Client: The target is a polymerase nucleotidyl transferase domain-containing protein from Gammaproteobacteria, possibly one domain of a longer chain. Proteins with this kind of domain transfer a nucleotide onto another molecule. Its sequence is: MADTSPIRDSSGNAILLPSLAEVERMLRRNLWSKRKYTILAAHVVGSVAKGTATPDSDIDIALVIPKVRGKSSLKVTEGYHSRFSFDHQMPHFHGRRIDIQFFYEESRVLDTYSKLPLQGES
The binder is a nanobody, and this is the starting parent sequence: QVQLVESGGGVVQAGGSLRLSCAASGSDFSRKHYAWYRQAPGNVRRLVAAIPGFFSDGNYEDSVRGRFTISRDNAENTVSLQMNSLKPEDTAIYYCNVLPDGGDDDGDDDSWGQGTQVTVSS

This is the structural model for those sequences.
């Protein structure tokens, strides 16, 4: 049975998480989501998933996509992040920056992360 | 293929510290994912810590969190594992690994070093 208690940061504040649909909207707004990439799965990773988030922590989202010919998943992530600068920042959700990383189904890198499923697909 | 050489193992008293180093050769060091694994006698090789390529801090097994720190030095092409507050149960052969990310470029290696022995005496 899933625990319905809110995830909290180190100050005890609830951490509000985006839905998959909200993440997809963030991708579309940055012109990246016109991609050929299908989102096969989505996870919360990083300090939020580990239970070590602080008030300043990002929400890290891992998106599983089909393999892109000739590119590592790091190169795909690099391509997404290269769209942002001081003047065009990453998306935010309720005051927290959303950092998106891309992974392939075959990756053993994602296996090394603590993960929570992303909710709200209904 | 990436070649990996571990060093820094040895015998240390409980409560002590050791720093393991992994020298990596090959292309694209900064775009590869590295991990340390360990294997105690009679056990399977288990993840200790991982440091993915571009954006993440290290990820850690629960039993070492707060005591061990994985880091990389892109200028020296090395990955390190700082081990503090060592316990006898940390006794194992420690291996450096390049984690495959599932892509089809030259960054998708599953390479291992020969290992370095760490022995923690009580």
């Amino acid at each position: 049975m899933a625990d319905t208690s809110p995830i909290r940061d180190s100050s005890g504040n609830a951490i509000l998480l985006p839905s998959l649909a909200e993440v997809e909207r963030m991708l579309r707004r940055n012109l990246w989501s016109k991609r050929k990439y299908t989102i096969l799965a989505a996870h919360v990773v990083g300090s939020v998933a580990k239970g070590t988030a602080t008030p300043d922590s990002d929400i890290d989202i891992a998106l599983v996509i089909p393999k892109v010919r000739g590119k590592s998943s790091l190169k795909v992530t690099e391509g997404y992040h290269s769209r942002f600068s001081f003047d065009h920042q990453m998306p935010h959700f309720h005051g927290r920056r959303i950092d998106i990383q891309f992974f392939y189904e075959e990756s053993r890198v994602l296996d090394t992360y603590s993960k929570l499923p992303l909710q709200g697909e209904s | 293929q990436v070649q990996l050489v571990e060093s820094g193992g040895g015998v240390v008293q409980a409560g002590g510290s050791l720093r393991l180093s992994c020298a990596a050769s090959g292309s694209d060091f900064s775009r590869k994912h590295y991990a340390w694994y360990r294997q105690a006698p009679g056990n399977v090789r288990r993840l200790v810590a991982a440091i993915p390529g571009f954006f993440s801090d290290g990820n850690y097994e629960d039993s070492v969190r707060g005591r061990f720190t994985i880091s990389r030095d892109n200028a020296e092409n090395t990955v390190s594992l700082q081990m503090n507050s060592l316990k006898p149960e940390d006794t194992a052969i420690y291996y450096c690994n390049v984690l495959p990310d599932g892509g089809d470029d030259d960054g998708d290696d599953d390479s291992w070093g020969q290992g370095t022995q760490v022995t923690v005496s009580s």
Which part of the target matters here?

Consultant: A face with a strong positive charge. A loop carries Lys67, Arg69 and Lys71, and the helix after it offers Leu74, Lys75, Thr77 and Glu78. Nearby are Lys50, Gln101 on a strand, and a stretch running from Tyr104 through Arg108 to Val109, Thr112 and Tyr113. So there is plenty of charge, with small greasy patches between. Both chains are numbered straight along the sequences shown, not by an antibody scheme. Everything we discuss, structures and outcomes alike, is computed from predicted complexes judged at the interface; none of it is measured.

Client: The first round's edit is G102R, in CDR3. It swaps the smallest residue for a long, positively charged one. What happens?

Consultant: G102R underperforms the parent sequence in silico, so Gly102 stays. Neither version gives a pose firm enough to read contacts from, so the structures don't explain the drop. One inference is that another positive charge is a poor match for a face already rich in lysine and arginine.

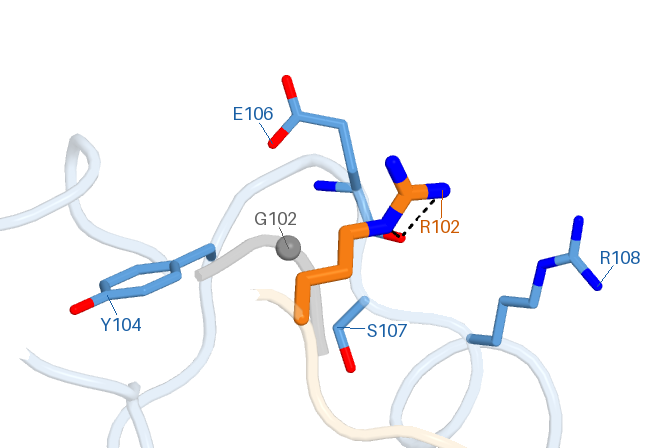
G102R in close-up, with the old side chain gray, the new one orange, and the target's Tyr104, Glu106, Ser107 and Arg108 blue. Dashes in these pictures mark polar contacts in a single prediction; the discussion ignores those that don't recur across predictions.

Client: The next round combines S56G and N59D in CDR2 with D104E in CDR3. The first removes a small polar side chain, the second turns an amide into an acid, and the third lengthens an acid by one carbon.

Consultant: Computed binding goes down, and the parent sequence is unchanged. Again there is no reliable pose before or after, so no contact can be blamed. With three edits made together, the result can't be pinned on any one of them.

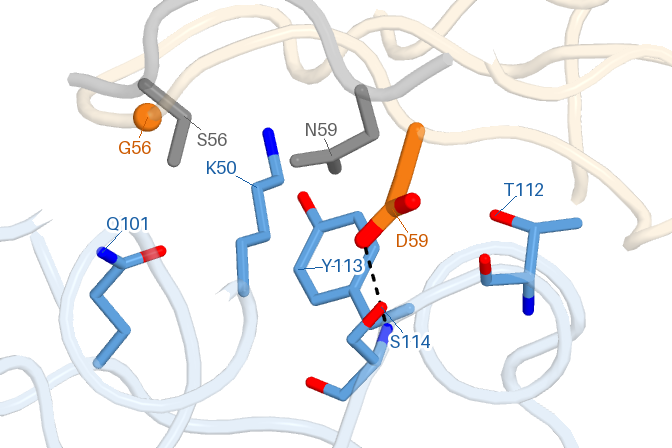
S56G and N59D in close-up, with the target's Lys50, Gln101, Thr112, Tyr113 and Ser114.

Client: Now F54Y and F55M, neighbors in CDR2, arrive with G102K in CDR3. One aromatic gains a hydroxyl, the other becomes a flexible thioether, and the glycine becomes a lysine.

Consultant: This trio also underperforms in silico and is dropped. The contacts stay unreadable, and the three effects can't be separated. The lysine does repeat the theme of G102R, a positive charge at position 102, but that is only a parallel.

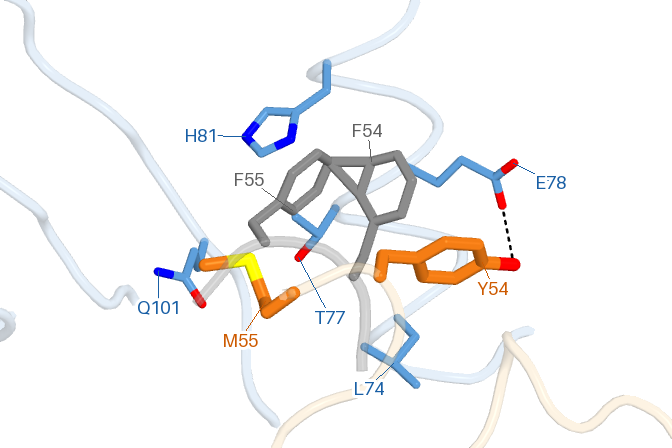
F54Y and F55M in close-up, with the target's Leu74, Thr77, Glu78, His81 and Gln101.

Client: The following round has one edit, G53V, in CDR2. A bare glycine gains a branched, greasy side chain.

Consultant: G53V outperforms the parent sequence in silico and is carried forward. Val53 now rests against the target's Leu74, in a pose clear enough to read. Glycine has no side chain to offer that leucine, so the likely reason is the new apolar contact.

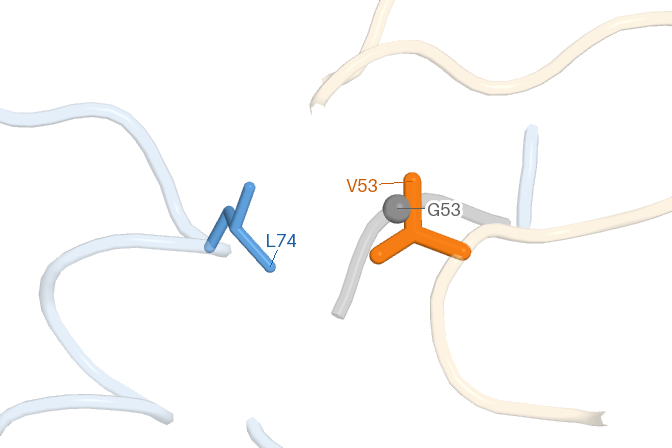
G53V in close-up, beside the target's Leu74.

Client: With Val53 in the parent sequence, N59R comes next. Asn59 is near the end of CDR2, and arginine is much longer and charged.

Consultant: Computed binding falls sharply, and Asn59 is kept. In the parent sequence, its side chain hydrogen-bonds to the backbone of the target's Thr112 and also touches that residue. With arginine, the model no longer settles on a dependable pose. Arginine's size and charge probably don't suit a spot that a compact amide fills.

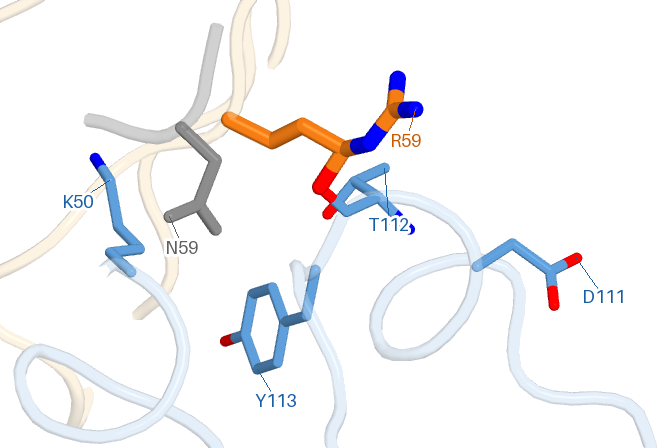
N59R in close-up, with the target's Lys50, Asp111, Thr112 and Tyr113.

Client: L99M moves to CDR3. Both side chains are greasy, but methionine is unbranched and more flexible.

Consultant: L99M underperforms in silico, so leucine remains. Leu99 touches the target's Arg108, Val109 and Thr112; Met99 keeps the last two but loses Arg108. The neighboring Pro100 also loses its backbone-to-backbone hydrogen bond with Arg108. There are gains elsewhere: Arg31 reaches Glu78, His33 meets Leu74, and Phe55 meets the target's Asp99. They don't make up the difference, perhaps because methionine's shape fits less well here.

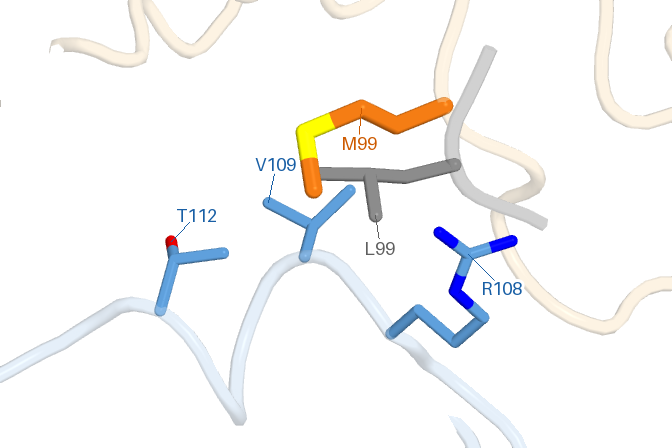
L99M in close-up, with the target's Arg108, Val109 and Thr112.

Client: P52F is in CDR2, where a compact, rigid proline becomes a large aromatic.

Consultant: The edit does far worse than the parent sequence in silico, and Pro52 stays. Proline sits against the target's Tyr113. Phenylalanine might be expected to pair well with a tyrosine, yet the variant yields no trustworthy pose. Its bulk is the plausible problem.

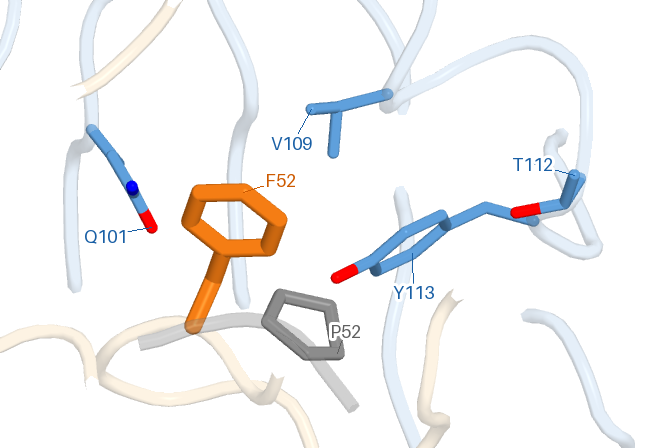
P52F in close-up, with the target's Gln101, Val109, Thr112 and Tyr113.

Client: Another combined round: H33S in CDR1, with D101L and G102T in CDR3. An aromatic ring shrinks to a small polar group, an acid turns greasy, and glycine gains a branched side chain.

Consultant: Computed binding drops a long way, and all three edits are discarded. In the parent sequence, His33 lies against the target's Val109, Asp101 touches Ser72, and Gly102 hydrogen-bonds to Lys67 through its own backbone. None of these can be confirmed in the variant, whose pose is unreliable. Any of the three changes could be responsible.

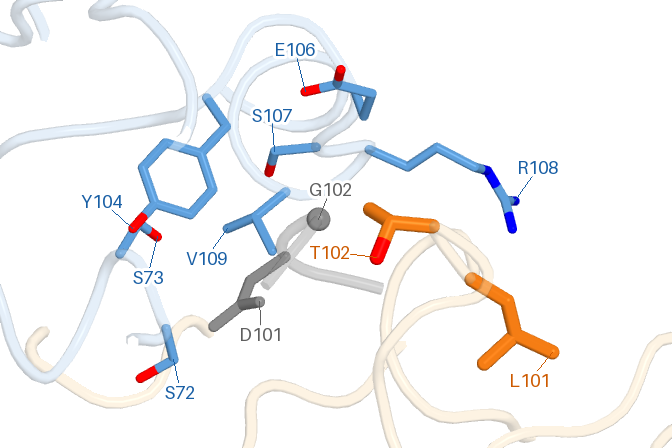
D101L and G102T in close-up, the variant laid onto the earlier design's pose, with the target's Ser72, Ser73, Tyr104, Glu106, Ser107, Arg108 and Val109.

Client: A50T is at the start of CDR2. Threonine is slightly larger than alanine and adds a hydroxyl.

Consultant: A50T underperforms in silico, and the parent sequence keeps Ala50. The alanine's small methyl group touches the target's Thr112, while the threonine variant gives no firm pose. A reasonable inference is that there is little room for extra bulk here.

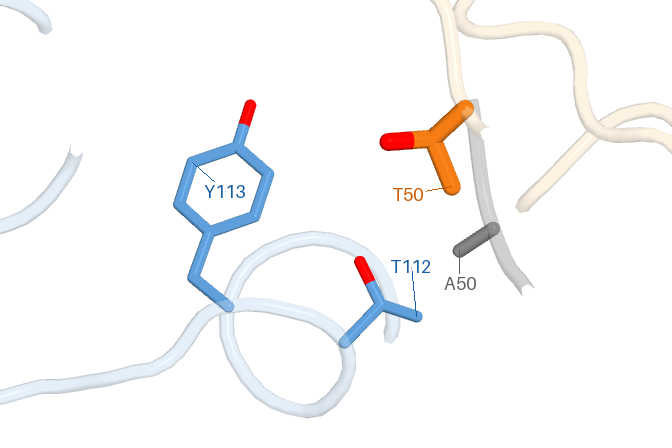
A50T in close-up, with the target's Thr112 and Tyr113.

Client: D110I, late in CDR3, replaces an acid with a branched, greasy residue.

Consultant: Computed binding goes down, so the aspartate stays. Asp110 forms a salt bridge with the target's Arg108. Isoleucine has no charge with which to replace it, which probably accounts for the loss, although the variant's own pose is too uncertain to show what takes its place.

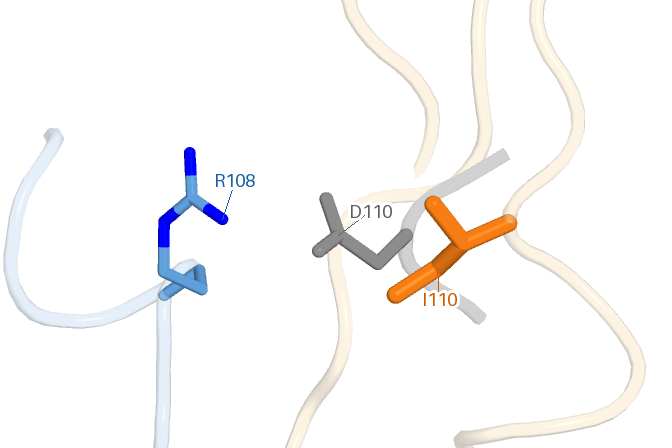
D110I in close-up, beside the target's Arg108.

Client: R31T is in CDR1. A long, positive side chain becomes a short, neutral one.

Consultant: This one underperforms the parent sequence in silico and is not adopted. Arg31 does two jobs: it touches the target's Leu74 and forms a salt bridge with Glu78. Thr31 still touches Leu74 but can't make the charged pairing. That missing pair is the likeliest reason.

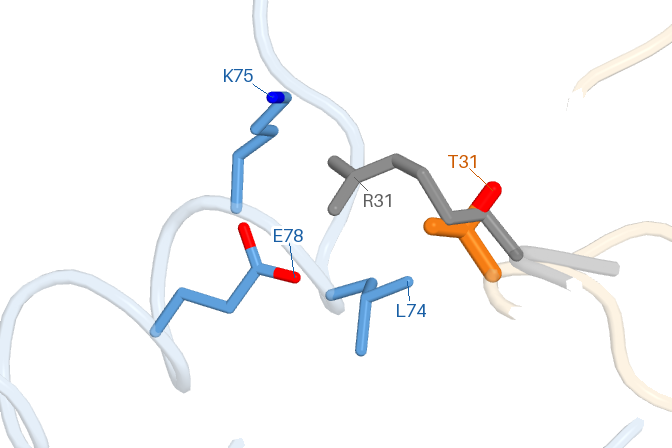
R31T in close-up, with the target's Leu74, Lys75 and Glu78.

Client: Position 54 in CDR2 returns with F54I, trading an aromatic ring for a smaller, branched aliphatic.

Consultant: F54I comes out level with the parent sequence in silico, so phenylalanine is retained. Both residues touch the target's Leu74, Thr77 and Gln101; only phenylalanine also reaches Phe103. Elsewhere, Asn59 gains a hydrogen bond to Lys50 while Asp105 loses its contact with Ser72. It seems that a greasy side chain matters here more than an aromatic one.

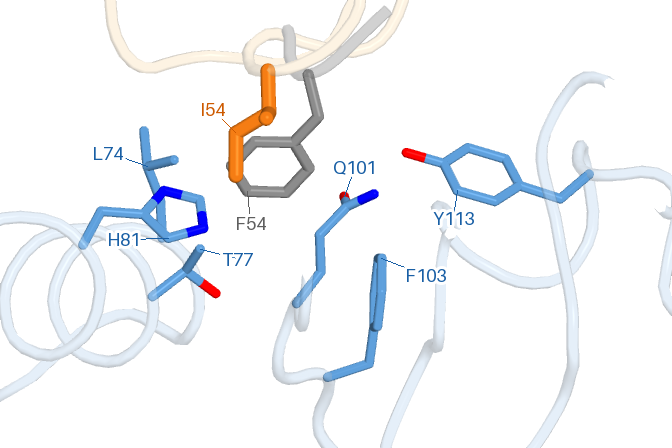
F54I in close-up, with the target's Leu74, Thr77, His81, Gln101, Phe103 and Tyr113.

Client: L99Y goes back to CDR3, putting a bulky aromatic with a hydroxyl in leucine's place.

Consultant: Computed binding falls heavily, and Leu99 is kept. Its contacts with the target's Arg108, Val109 and Thr112 can't be traced in the variant, which has no dependable pose. Tyrosine is probably too large for the space leucine occupies.

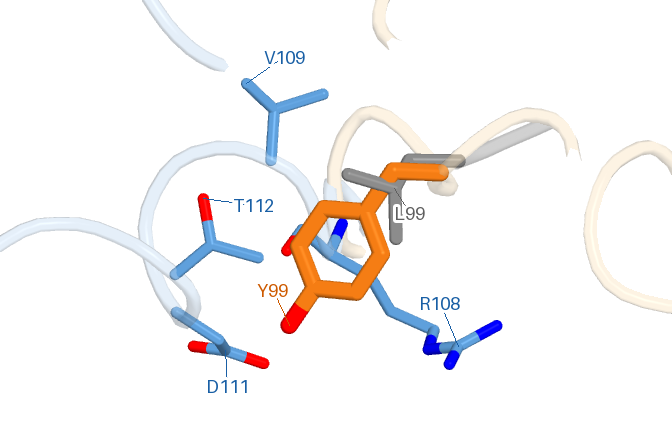
L99Y in close-up, the variant laid onto the earlier design's pose, with the target's Arg108, Val109, Asp111 and Thr112.

Client: Three edits share the next round: R31D in CDR1, F55L in CDR2 and L99W in CDR3. A positive charge turns negative, an aromatic becomes aliphatic, and leucine becomes the largest side chain of all.

Consultant: The trio does far worse in silico, and the parent sequence stands. Before the edits, Arg31 pairs with the target's Glu78, Phe55 touches Val45, Gly46 and Tyr113, and Leu99 holds its usual three contacts. Afterwards no clear pose remains. An aspartate facing Glu78 would be expected to repel it, but the round can't show how much each edit contributes.

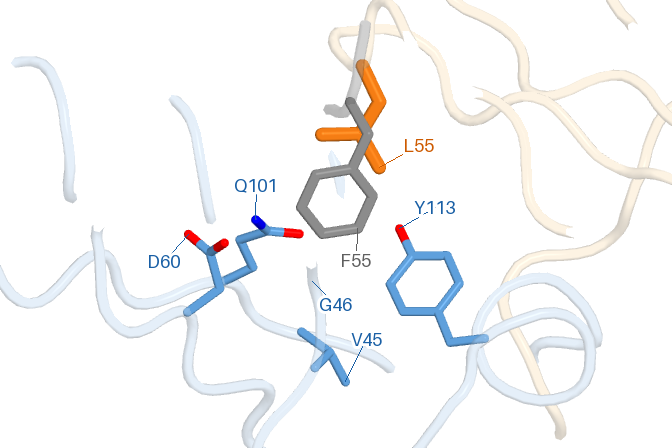
F55L in close-up, the variant laid onto the earlier design's pose, with the target's Val45, Gly46, Asp60, Gln101 and Tyr113.

Client: F55E tests the same CDR2 position alone, replacing the greasy aromatic with a negatively charged side chain.

Consultant: F55E outperforms the parent sequence in silico by a wide margin and is carried forward. Glu55 gives up Val45 and Gly46, keeps its contact with the target's Tyr113, and gains a hydrogen bond to Gln101. Asn59 also picks up a hydrogen bond to Lys50, while Phe54 lets go of Gln101. The likely reason is that a polar, acidic group suits these polar surroundings better than a phenyl ring does.

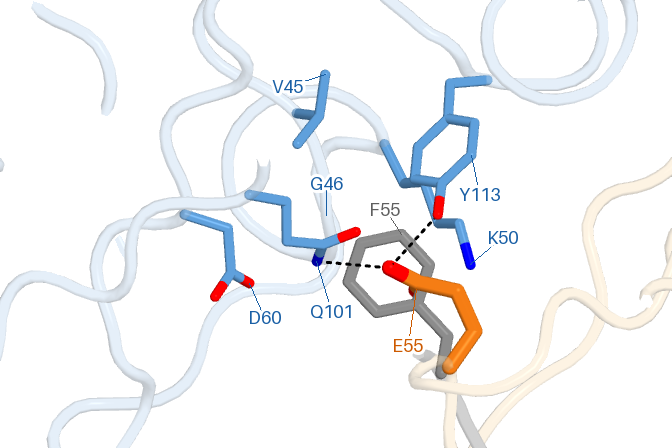
F55E in close-up, with the target's Val45, Gly46, Lys50, Asp60, Gln101 and Tyr113.

Client: With Glu55 in the parent sequence, a joint round brings F54L in CDR2 with D105S and D109E in CDR3. The ring becomes aliphatic, one acid becomes a small neutral residue, and another acid is lengthened.

Consultant: Computed binding goes up, and all three edits join the parent sequence. Leu54 still touches the target's Leu74 and Thr77, and exchanges Glu78 for Gln101. Ser105 touches Lys71, whereas Asp105 had a salt bridge with Lys75. Position 109 makes no lasting contact either way. The gain comes despite a lost charge pair, and the contacts don't reveal which edit drives it.

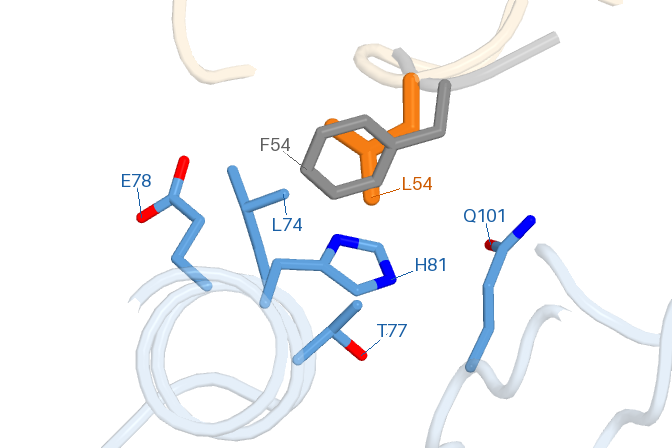
F54L in close-up, with the target's Leu74, Thr77, Glu78, His81 and Gln101.

Client: L99K puts a long, positively charged side chain at the CDR3 position held by leucine.

Consultant: L99K falls far below the parent sequence in silico, so Leu99 stays. Lys99 touches the same three target residues, Arg108, Val109 and Thr112. Glu55 even gains a salt bridge with Lys50 and a hydrogen bond to the backbone of Gly46. But Tyr37 loses its hydrogen bond to Arg108, and Pro52 loses Val109. Asn59 shifts its bond from Thr112's side chain to its backbone. Placing a positive charge beside Arg108 is the likely fault.

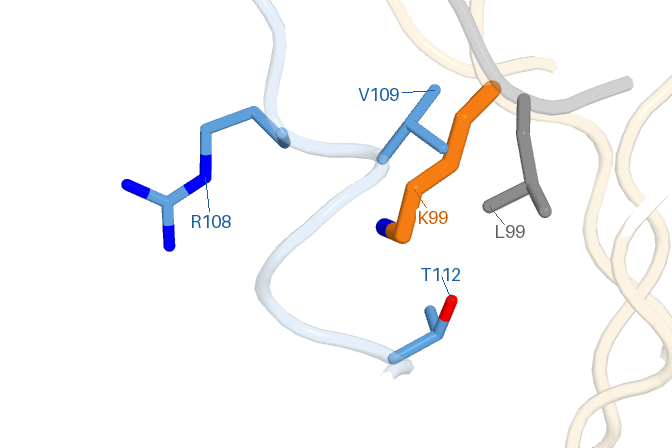
L99K in close-up, with the target's Arg108, Val109 and Thr112.

Client: So where does the design end up?

Consultant: The best design is the parent sequence that entered that last round, carrying G53V, F54L, F55E, D105S and D109E. It far outperforms the starting sequence in silico, and its predicted interface is well defined: QVQLVESGGGVVQAGGSLRLSCAASGSDFSRKHYAWYRQAPGNVRRLVAAIPVLESDGNYEDSVRGRFTISRDNAENTVSLQMNSLKPEDTAIYYCNVLPDGGDSDGDEDSWGQGTQVTVSS

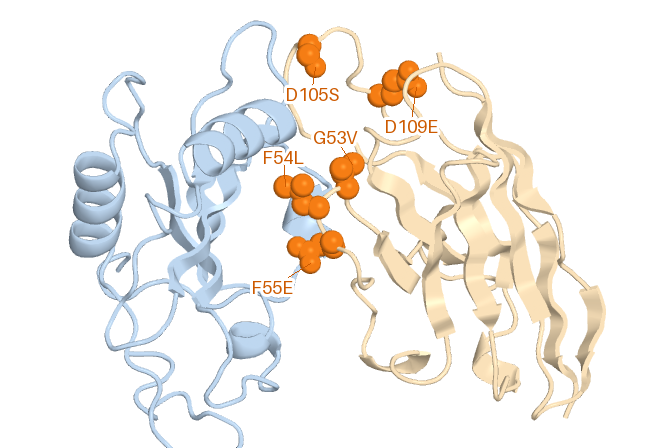
The whole final complex, with the target pale blue, the binder pale orange, and the side chains that differ from the start shown as orange spheres.

Client: What does this target want from a binder, then?

Consultant: The predictions favor a snug, greasy core with well-placed charges around it. At 99, leucine is the one to keep: methionine is worse, tyrosine and lysine are far worse, and tryptophan fails in a mixed round. Keep Pro52 and Ala50 compact, since the bulkier residues tried there lose ground. Valine at 53 beats glycine, probably by meeting Leu74. Position 54 accepts phenylalanine or isoleucine equally, and leucine appears in a winning combination.

Client: And the polar positions?

Consultant: Match the charge to the neighbor. Arg31 suits the target's Glu78, and Asp110 suits its Arg108. Glutamate at 55 is strongly preferred to phenylalanine. Asn59 is best left alone: arginine is far worse, and aspartate appears only in a losing trio. Asp101 and His33 make useful-looking contacts, but they were changed only together, so their value is less certain. Asp104 hydrogen-bonds to the backbone of the target's Gly70 in the final model, though its one replacement was also part of a group.

Client: What should a designer avoid?

Consultant: Positive charge at 99, and probably at 102, where glycine is the safer choice. Avoid large aromatics at 52 and 99 too. And don't assume that every acid near a lysine is essential, because the round that removed Asp105's salt bridge still came out ahead. These are preferences of the models, and whether the design really binds remains unknown.